The target is a mechanosensitive ion channel family protein from unclassified Acaryochloridaceae, possibly a single domain of it.

Target sequence: MPNTIVFTSPVQVLTGRPQPVTDWAIGVDYNTPLPMARETLVRAIQEIEGIYPDPEPKVEVSGCGDSAIDGVVRYWRAPQRVETRRIQTQAAMALKQACDRNHISIPYPIRPV

Starting binder sequence: NLSGVSSDFLEMLLEIMVMMLKKGISKEKLRKFLKDNVKYVGYKVSDKEAERQVEIAIKRLNQ

Predicted starting complex, target first:
């Protein structure tokens, strides 16, 4: 019986399990307007198949470095191992390409946390 | 003039400015950071108001 028929499985059993989440560390140059960076990064992630629209991807400042404001991009994704690897590759490419297109300087490589 | 800027957004900018001060980033760069971020959301900040906000961040650092 597939999990799509769940009237006998209480919601609290399902809601007690975390959705798989992935974090990316990304720094933006101090000259980057933060609302622009947030919009750019969230949109890039949302275009990837298999990333959940709810909860919406998050971008948060984690600190400041010598040359960059340090940030974390967080998204929720499908749990399958094959999807995880594809989404991870596509996220790295999408974040980099979106920054390039929008002239957002990222002084160090984007990396998974 | 910062009167139209969201207070949550300004608070976030001030918190980041405190972190920048801890890293030794110059007051001039803090003023530019504030002005650029506020300009992006449609507002202009005078040099004097930007300096006032940097002074607020300095006071927070010293708490």
């Amino acid at each position: 019986m597939p999990n799509t028929i769940v009237f006998t499985s209480p919601v609290q059993v399902l809601t007690g399990r975390p959705q798989p989440v992935t974090d990316w560390a990304i720094g933006v140059d101090y000259n980057t307007p933060l609302p622009m960076a947030r919009e750019t990064l969230v949109r890039a992630i949302q275009e990837i198949e298999g990333i959940y629209p709810d909860p919406e991807p998050k971008v948060e400042v984690s600190g400041c470095g010598d040359s960059a404001i340090d940030g974390v991009v967080r998204y929720w994704r499908a749990p399958q191992r094959v999807e995880t690897r594809r989404i991870q590759t596509q996220a790295a490419m999408a974040l980099k390409q979106a920054c390039d297109r929008n002239h957002i300087s990222i002084p160090y490589p984007i990396r998974p946390v | 003039n910062l009167s139209g800027v969201s207070s949550d957004f300004l608070e976030m900018l001030l918190e980041i400015m405190v972190m920048m001060l801890k890293k030794g980033i110059s007051k001039e760069k803090l003023r530019k950071f504030l002005k650029d971020n506020v300009k992006y959301v449609g507002y202009k900040v005078s040099d004097k108001e930007a300096e006032r906000q940097v002074e607020i961040a300095i006071k927070r650092l010293n708490q």

Every structure and binding outcome described here is a computational prediction, not a measurement.

## Mutant 1

The starting design is the first running best. Its Phe33, in the second helix, rests against target Leu34 and Ile69. How would tyrosine in place of Phe33 change the binder's predicted engagement with the target?

Prediction: It weakens engagement greatly. Tyrosine keeps both contacts, though binder Lys23 loses touch with target Gly65. The added hydroxyl may be poorly accommodated among these nonpolar neighbors.

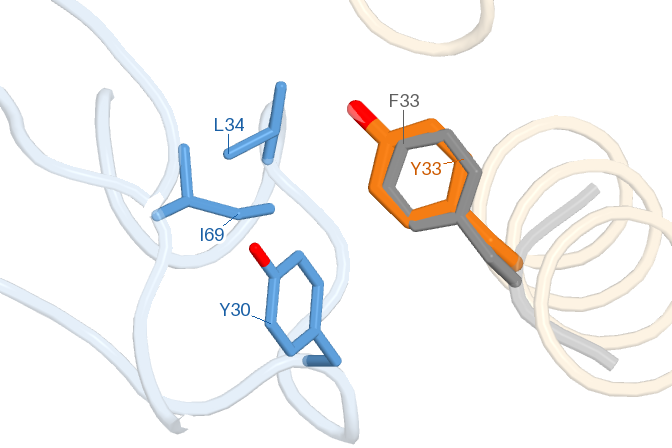
Tyrosine (orange) in place of binder Phe33 (gray), with target Tyr30, Leu34 and Ile69 (blue). Each close-up shows one of several predicted models, with close polar atoms joined by dashes; the description keeps to bonds found in a majority of the models.

## Mutant 2

Binder Val41, in the second helix, touches target Pro35. Would one anticipate the mutant with alanine in place of Val41 to bind less well than the running best?

Prediction: Yes, much weaker binding is anticipated. Alanine makes no lasting contact with the target, probably because a lone methyl group cannot reach the proline ring.

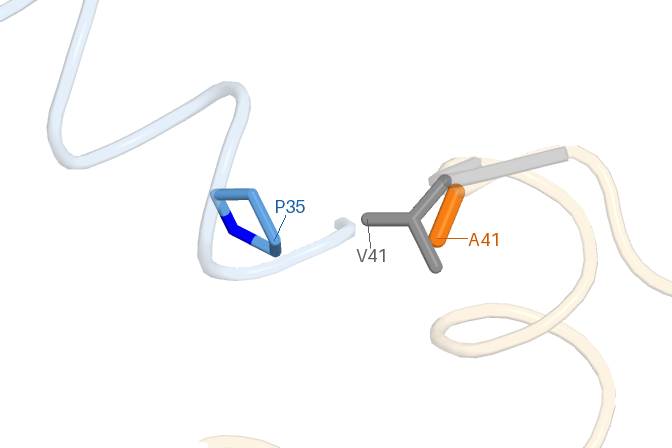
Alanine in place of binder Val41, with target Pro35.

## Mutant 3

Binder Tyr40, in the second helix, lies against target Pro33, Pro35 and Met36 and hydrogen-bonds to Glu39. Can the mutant with arginine in place of Tyr40 out-bind the running best in the model?

Prediction: No, it falls far short. No reliable bound arrangement emerges. Arginine could in principle pair with target Glu39, but it may be a poor substitute for a ring lying against prolines.

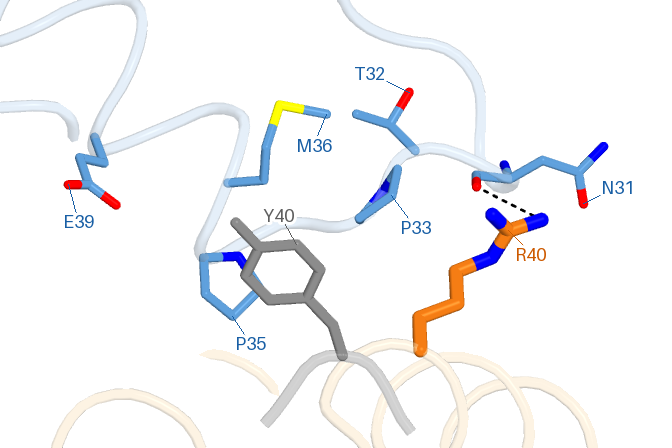
Arginine in place of binder Tyr40, with target Pro33, Pro35, Met36 and Glu39.

## Mutant 4

Binder Tyr40 offers a ring to the target's proline patch and a hydroxyl to its Glu39. Does methionine in place of Tyr40 improve predicted complementarity at the interface?

Prediction: No, modelled binding worsens sharply, and the binder's placement becomes uncertain. Methionine has neither ring nor hydroxyl, so nonpolar character alone seems insufficient.

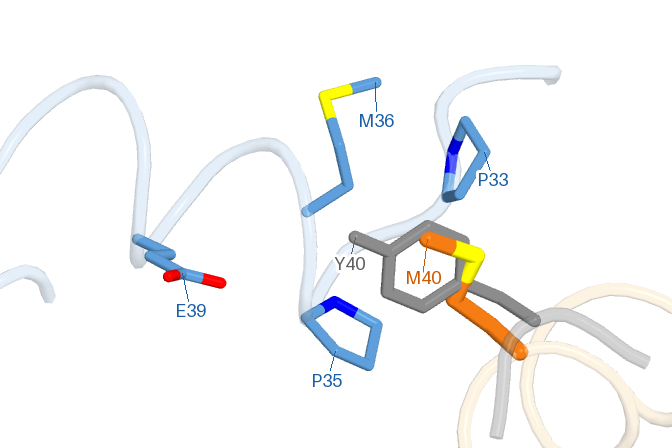
Methionine in place of binder Tyr40, with target Pro33, Pro35, Met36 and Glu39.

## Mutant 5

Binder Phe9, in the first helix, leans on target Pro35. Put plainly, is alanine in place of Phe9 expected to help or harm binding?

Prediction: It harms predicted binding severely, leaving no dependable docking position. Removing the ring probably uncovers the proline and may also loosen the binder's own core.

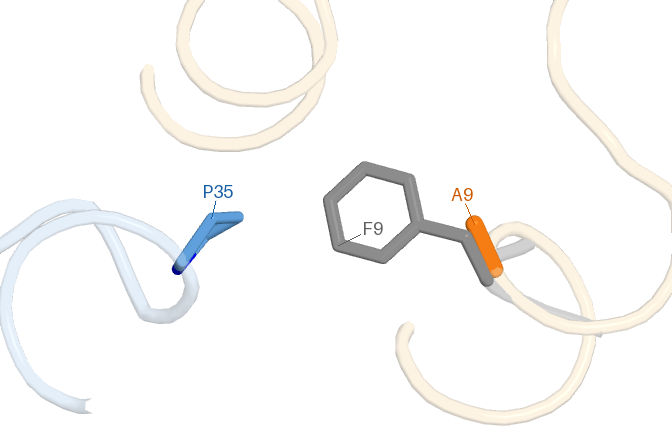
Alanine in place of binder Phe9, overlaid on the running best's pose, with target Pro35.

## Mutant 6

The hydroxyl of binder Tyr40 bonds to target Glu39, while its ring covers Pro33, Pro35 and Met36. How would phenylalanine in place of Tyr40 change predicted engagement?

Prediction: It weakens engagement. The ring keeps all three nonpolar contacts, but the hydrogen bond is gone. Since only the hydroxyl differs, that bond likely contributes.

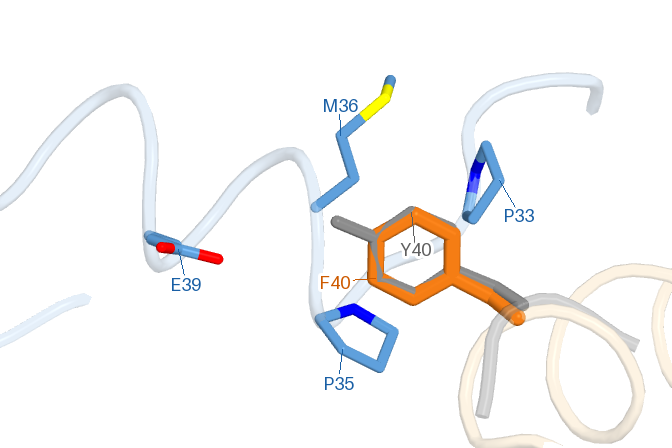
Phenylalanine in place of binder Tyr40, with target Pro33, Pro35, Met36 and Glu39.

## Mutant 7

Binder Phe33 spans target Leu34 and Ile69. Would one anticipate the mutant with isoleucine in place of Phe33 to bind less well than the running best?

Prediction: Yes, weaker binding is anticipated. Isoleucine only grazes target Tyr30 and Asn31, and binder Lys32 loses its hydrogen bond to Asn31. Binder Ile16 now reaches target Leu34, and binder Met20 reaches Ile69, perhaps partly making up for the missing ring.

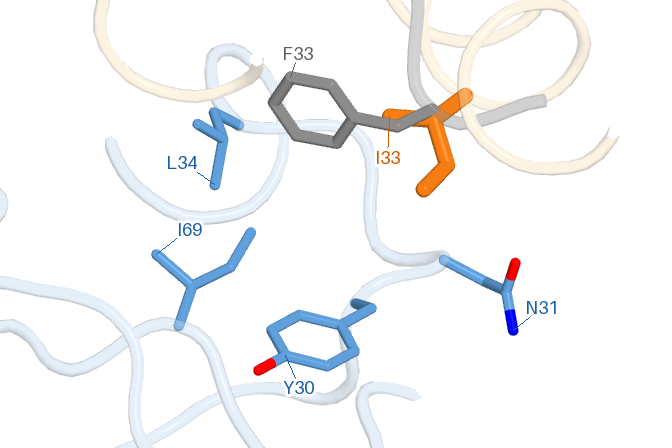
Isoleucine in place of binder Phe33, with target Tyr30, Asn31, Leu34 and Ile69.

## Mutant 8

Binder Met19, in the first helix, lies along the target strand residues Val61, Gly63 and Cys64. Can the mutant with lysine in place of Met19 out-bind the running best in the model?

Prediction: No, it falls short. Lysine keeps Gly63 and Cys64 but loses Val61. Its flexible chain probably imitates methionine in part, while its charge finds no partner.

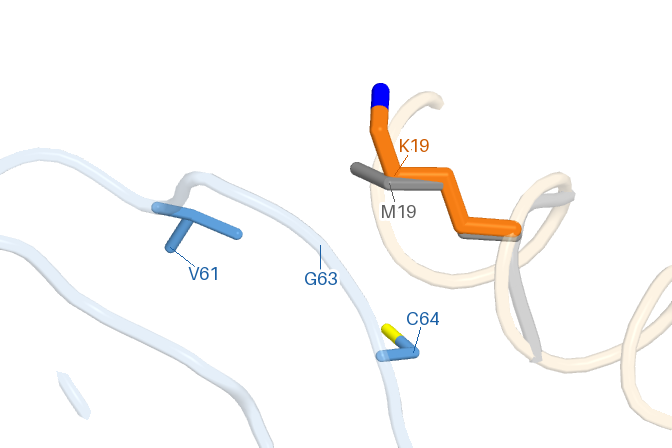
Lysine in place of binder Met19, with target Val61, Gly63 and Cys64.

## Mutant 9

Binder Met20, in the first helix, touches target Tyr30. Does valine in place of Met20 improve predicted complementarity?

Prediction: No, modelled binding worsens greatly. Valine touches both Tyr30 and Cys64 of the target, but binder Lys23 loses target Gly65 and binder Lys32 loses its bond to target Asn31. The shorter, branched side chain may shift how the binder sits.

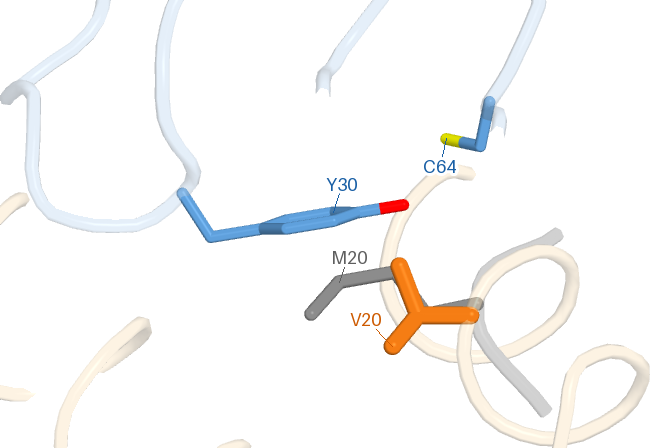
Valine in place of binder Met20, with target Tyr30 and Cys64.

## Mutant 10

Binder Met19 stretches across target Val61, Gly63 and Cys64. In plain terms, is isoleucine in place of Met19 expected to help or harm binding?

Prediction: It does great harm to predicted binding, and no convincing complex forms. Since lysine costs less, a long, unbranched shape may matter more here than being nonpolar.

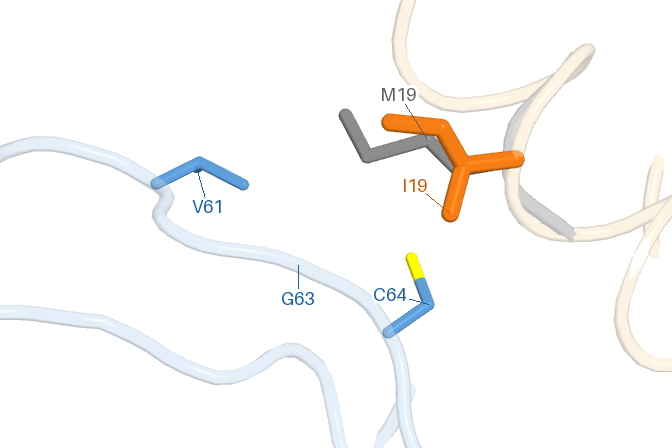
Isoleucine in place of binder Met19, overlaid on the running best's pose, with target Val61, Gly63 and Cys64.

## Mutant 11

Binder Ile16, in the first helix, meets target Val61. How would tyrosine in place of Ile16 change predicted engagement?

Prediction: It weakens engagement drastically, and the binder cannot be placed reliably. A large ring with a polar tip probably crowds a space suited to a compact nonpolar side chain.

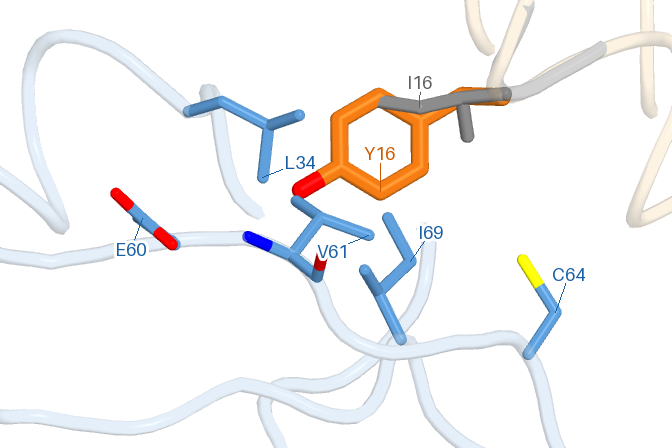
Tyrosine in place of binder Ile16, overlaid on the running best's pose, with target Leu34, Val61, Cys64 and Ile69.

## Mutant 12

Binder Tyr40 contacts target Pro33, Pro35, Met36 and Glu39. Would one anticipate the mutant with glutamate in place of Tyr40 to bind less well than the running best?

Prediction: Yes, weaker binding is anticipated. Glutamate keeps the first three contacts but makes no bond to Glu39, whose like charge may repel it. Binder Asn37 trades its contact with target Pro33 for one with Leu34, and binder Lys32 loses its bond to target Asn31. The contacts do not explain why glutamate costs less than arginine or methionine.

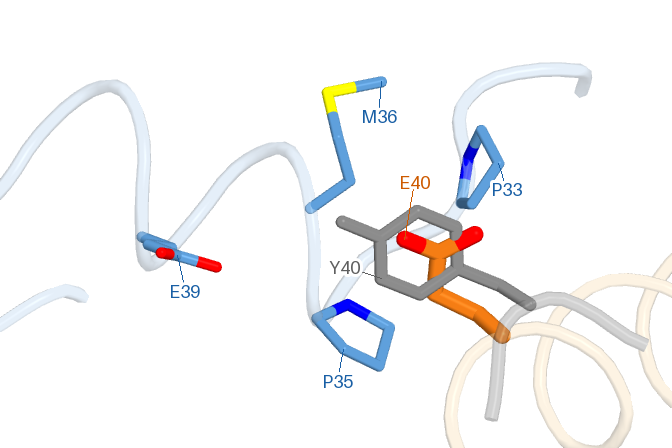
Glutamate in place of binder Tyr40, with target Pro33, Pro35, Met36 and Glu39.

## Mutant 13

The ring of binder Phe33 sits against target Leu34 and Ile69. Can the mutant with lysine in place of Phe33 out-bind the running best in the model?

Prediction: No, it falls short by a wide margin, with no trustworthy binding geometry. Burying a charge between these hydrocarbon side chains is probably costly.

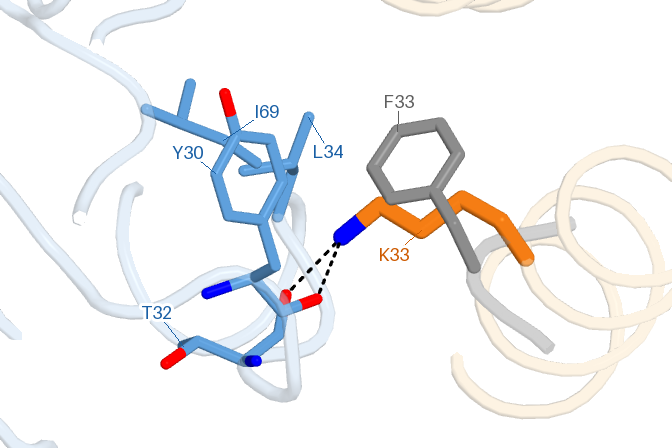
Lysine in place of binder Phe33, with target Tyr30, Leu34 and Ile69.

## Mutant 14

Binder Asn37, in the second helix, touches target Pro33 and hydrogen-bonds to the backbone of Leu34. Does phenylalanine in place of Asn37 improve predicted complementarity?

Prediction: No, modelled binding is far worse, and the complex is poorly defined. Phenylalanine's side chain cannot make that hydrogen bond and is likely too bulky so near the target's backbone.

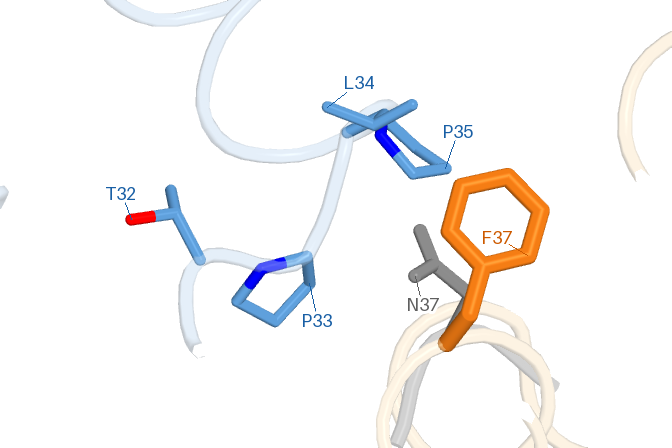
Phenylalanine in place of binder Asn37, overlaid on the running best's pose, with target Pro33, Leu34 and Pro35.

## Mutant 15

Binder Phe9 sets its ring against target Pro35. Simply put, is tyrosine in place of Phe9 expected to help or harm binding?

Prediction: It harms predicted binding badly, and no clear docking position remains. With alanine also faring poorly, the site seems to need bulk without a polar tip.

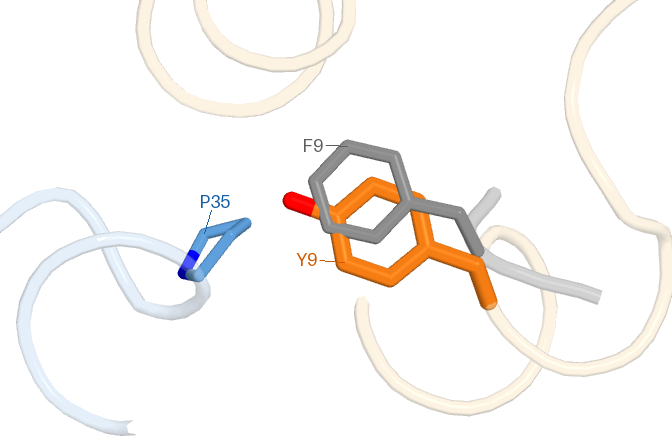
Tyrosine in place of binder Phe9, with target Pro35.

## Mutant 16

Binder Tyr40 covers target Pro33, Pro35 and Met36 and bonds to Glu39. How would leucine in place of Tyr40 change predicted engagement?

Prediction: It weakens engagement greatly, leaving the bound arrangement in doubt. Like methionine, leucine suggests that a nonpolar chain cannot stand in for the ring and hydroxyl together.

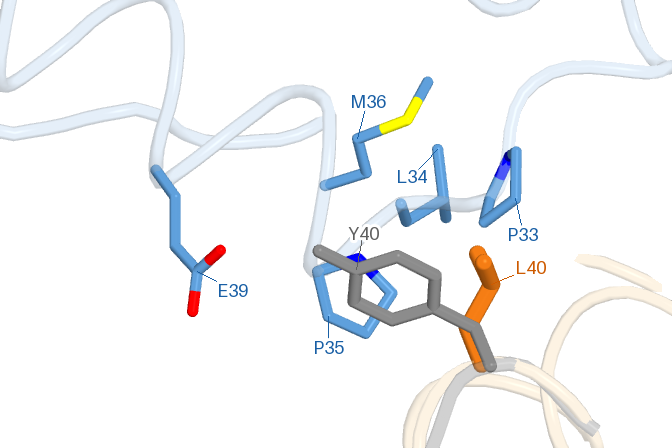
Leucine in place of binder Tyr40, overlaid on the running best's pose, with target Pro33, Pro35, Met36 and Glu39.

## Mutant 17

Binder Phe33 makes nonpolar contact with target Leu34 and Ile69. Would one anticipate the mutant with serine in place of Phe33 to bind less well than the running best?

Prediction: Yes, far weaker binding is anticipated, with no reliable placement. Small, polar serine probably leaves a gap. All three polar or charged replacements here cost more than isoleucine, pointing to a nonpolar site.

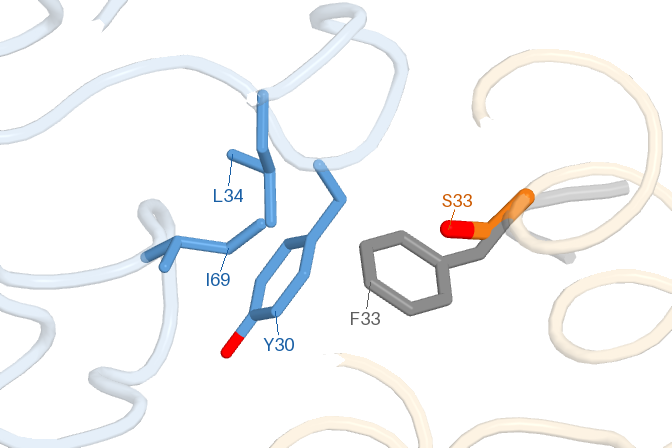
Serine in place of binder Phe33, with target Tyr30, Leu34 and Ile69.

## Mutant 18

Binder Met12, in the first helix, touches target Leu34. Can the mutant with tyrosine in place of Met12 out-bind the running best in the model?

Prediction: Yes, it can, and it becomes the running best, carrying Tyr12 forward. The partner is still Leu34, so the contacts alone do not explain the gain. A broad, rigid ring may cover the leucine better than a flexible chain does.

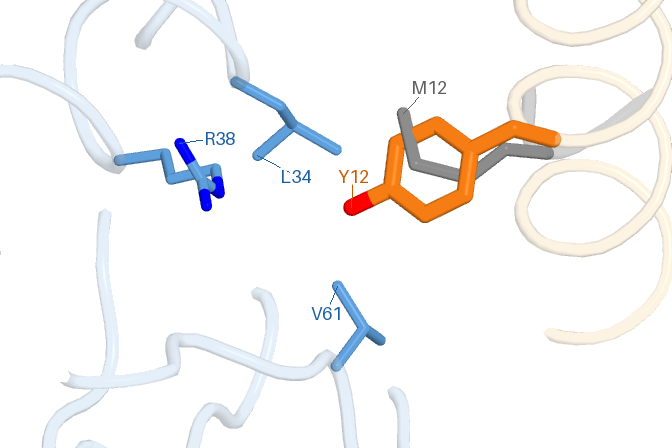
Tyrosine in place of binder Met12, with target Leu34, Arg38 and Val61.

## Mutant 19

In the running best, which now has Tyr12, Ile25 lies in the loop between the helices and touches target Tyr30. Does lysine in place of Ile25 improve predicted complementarity?

Prediction: Yes, modelled binding improves, and Lys25 is kept. Lysine retains the Tyr30 contact and adds a hydrogen bond to the backbone of target Asp66. Its hydrocarbon stem likely does isoleucine's job while its amino group reaches a new partner.

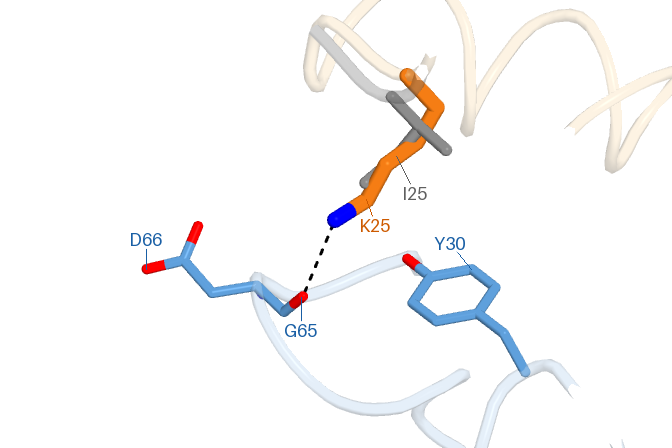
Lysine in place of binder Ile25, with target Tyr30, Gly65 and Asp66.

## What the target wants from a binder

The best design overall carries Tyr12 and Lys25. It is predicted to bind far better than the starting design, with a confidently modelled interface.

Final binder sequence: NLSGVSSDFLEYLLEIMVMMLKKGKSKEKLRKFLKDNVKYVGYKVSDKEAERQVEIAIKRLNQ

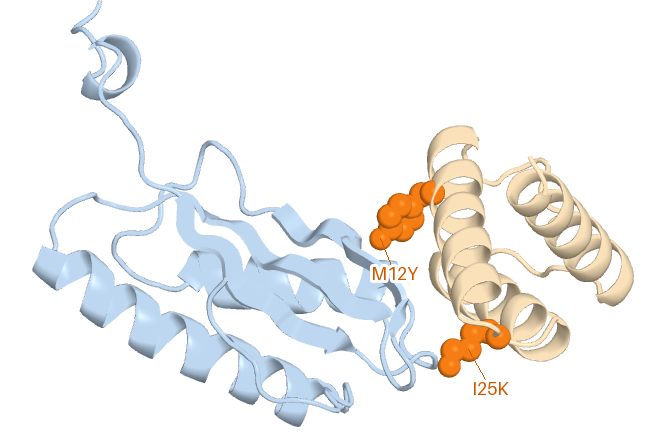
The final complex, with the target pale blue, the binder pale orange and the side chains that differ from the start as orange spheres.

Around the target's stretch from Pro33 to Met36, the predictions favor closely fitted side chains. Binder Phe9 and Val41 cover Pro35, Phe33 spans Leu34 and Ile69, and tyrosine suits Leu34 better than methionine at position 12. Binder Asn37 supplies a small polar group for the Leu34 backbone, and Tyr40 offers both a ring for the prolines and a hydroxyl for Glu39.

Toward the target's strands, they favor compact Ile16 against Val61 and long, unbranched methionines at binder position 19, over Gly63 and Cys64, and position 20, against Tyr30. Target Asp66 takes a backbone hydrogen bond from binder Lys25 and a salt bridge from Lys23, while target Asn31 bonds to binder Lys32, though Lys23 and Lys32 are never themselves varied.

The predictions argue against shrinking binder positions 9, 33 or 41, adding polar groups at 9 or 33, putting large rings at 16 or 37, using short branched side chains at 19 or 20, placing lysine at 19, and giving up tyrosine at 40.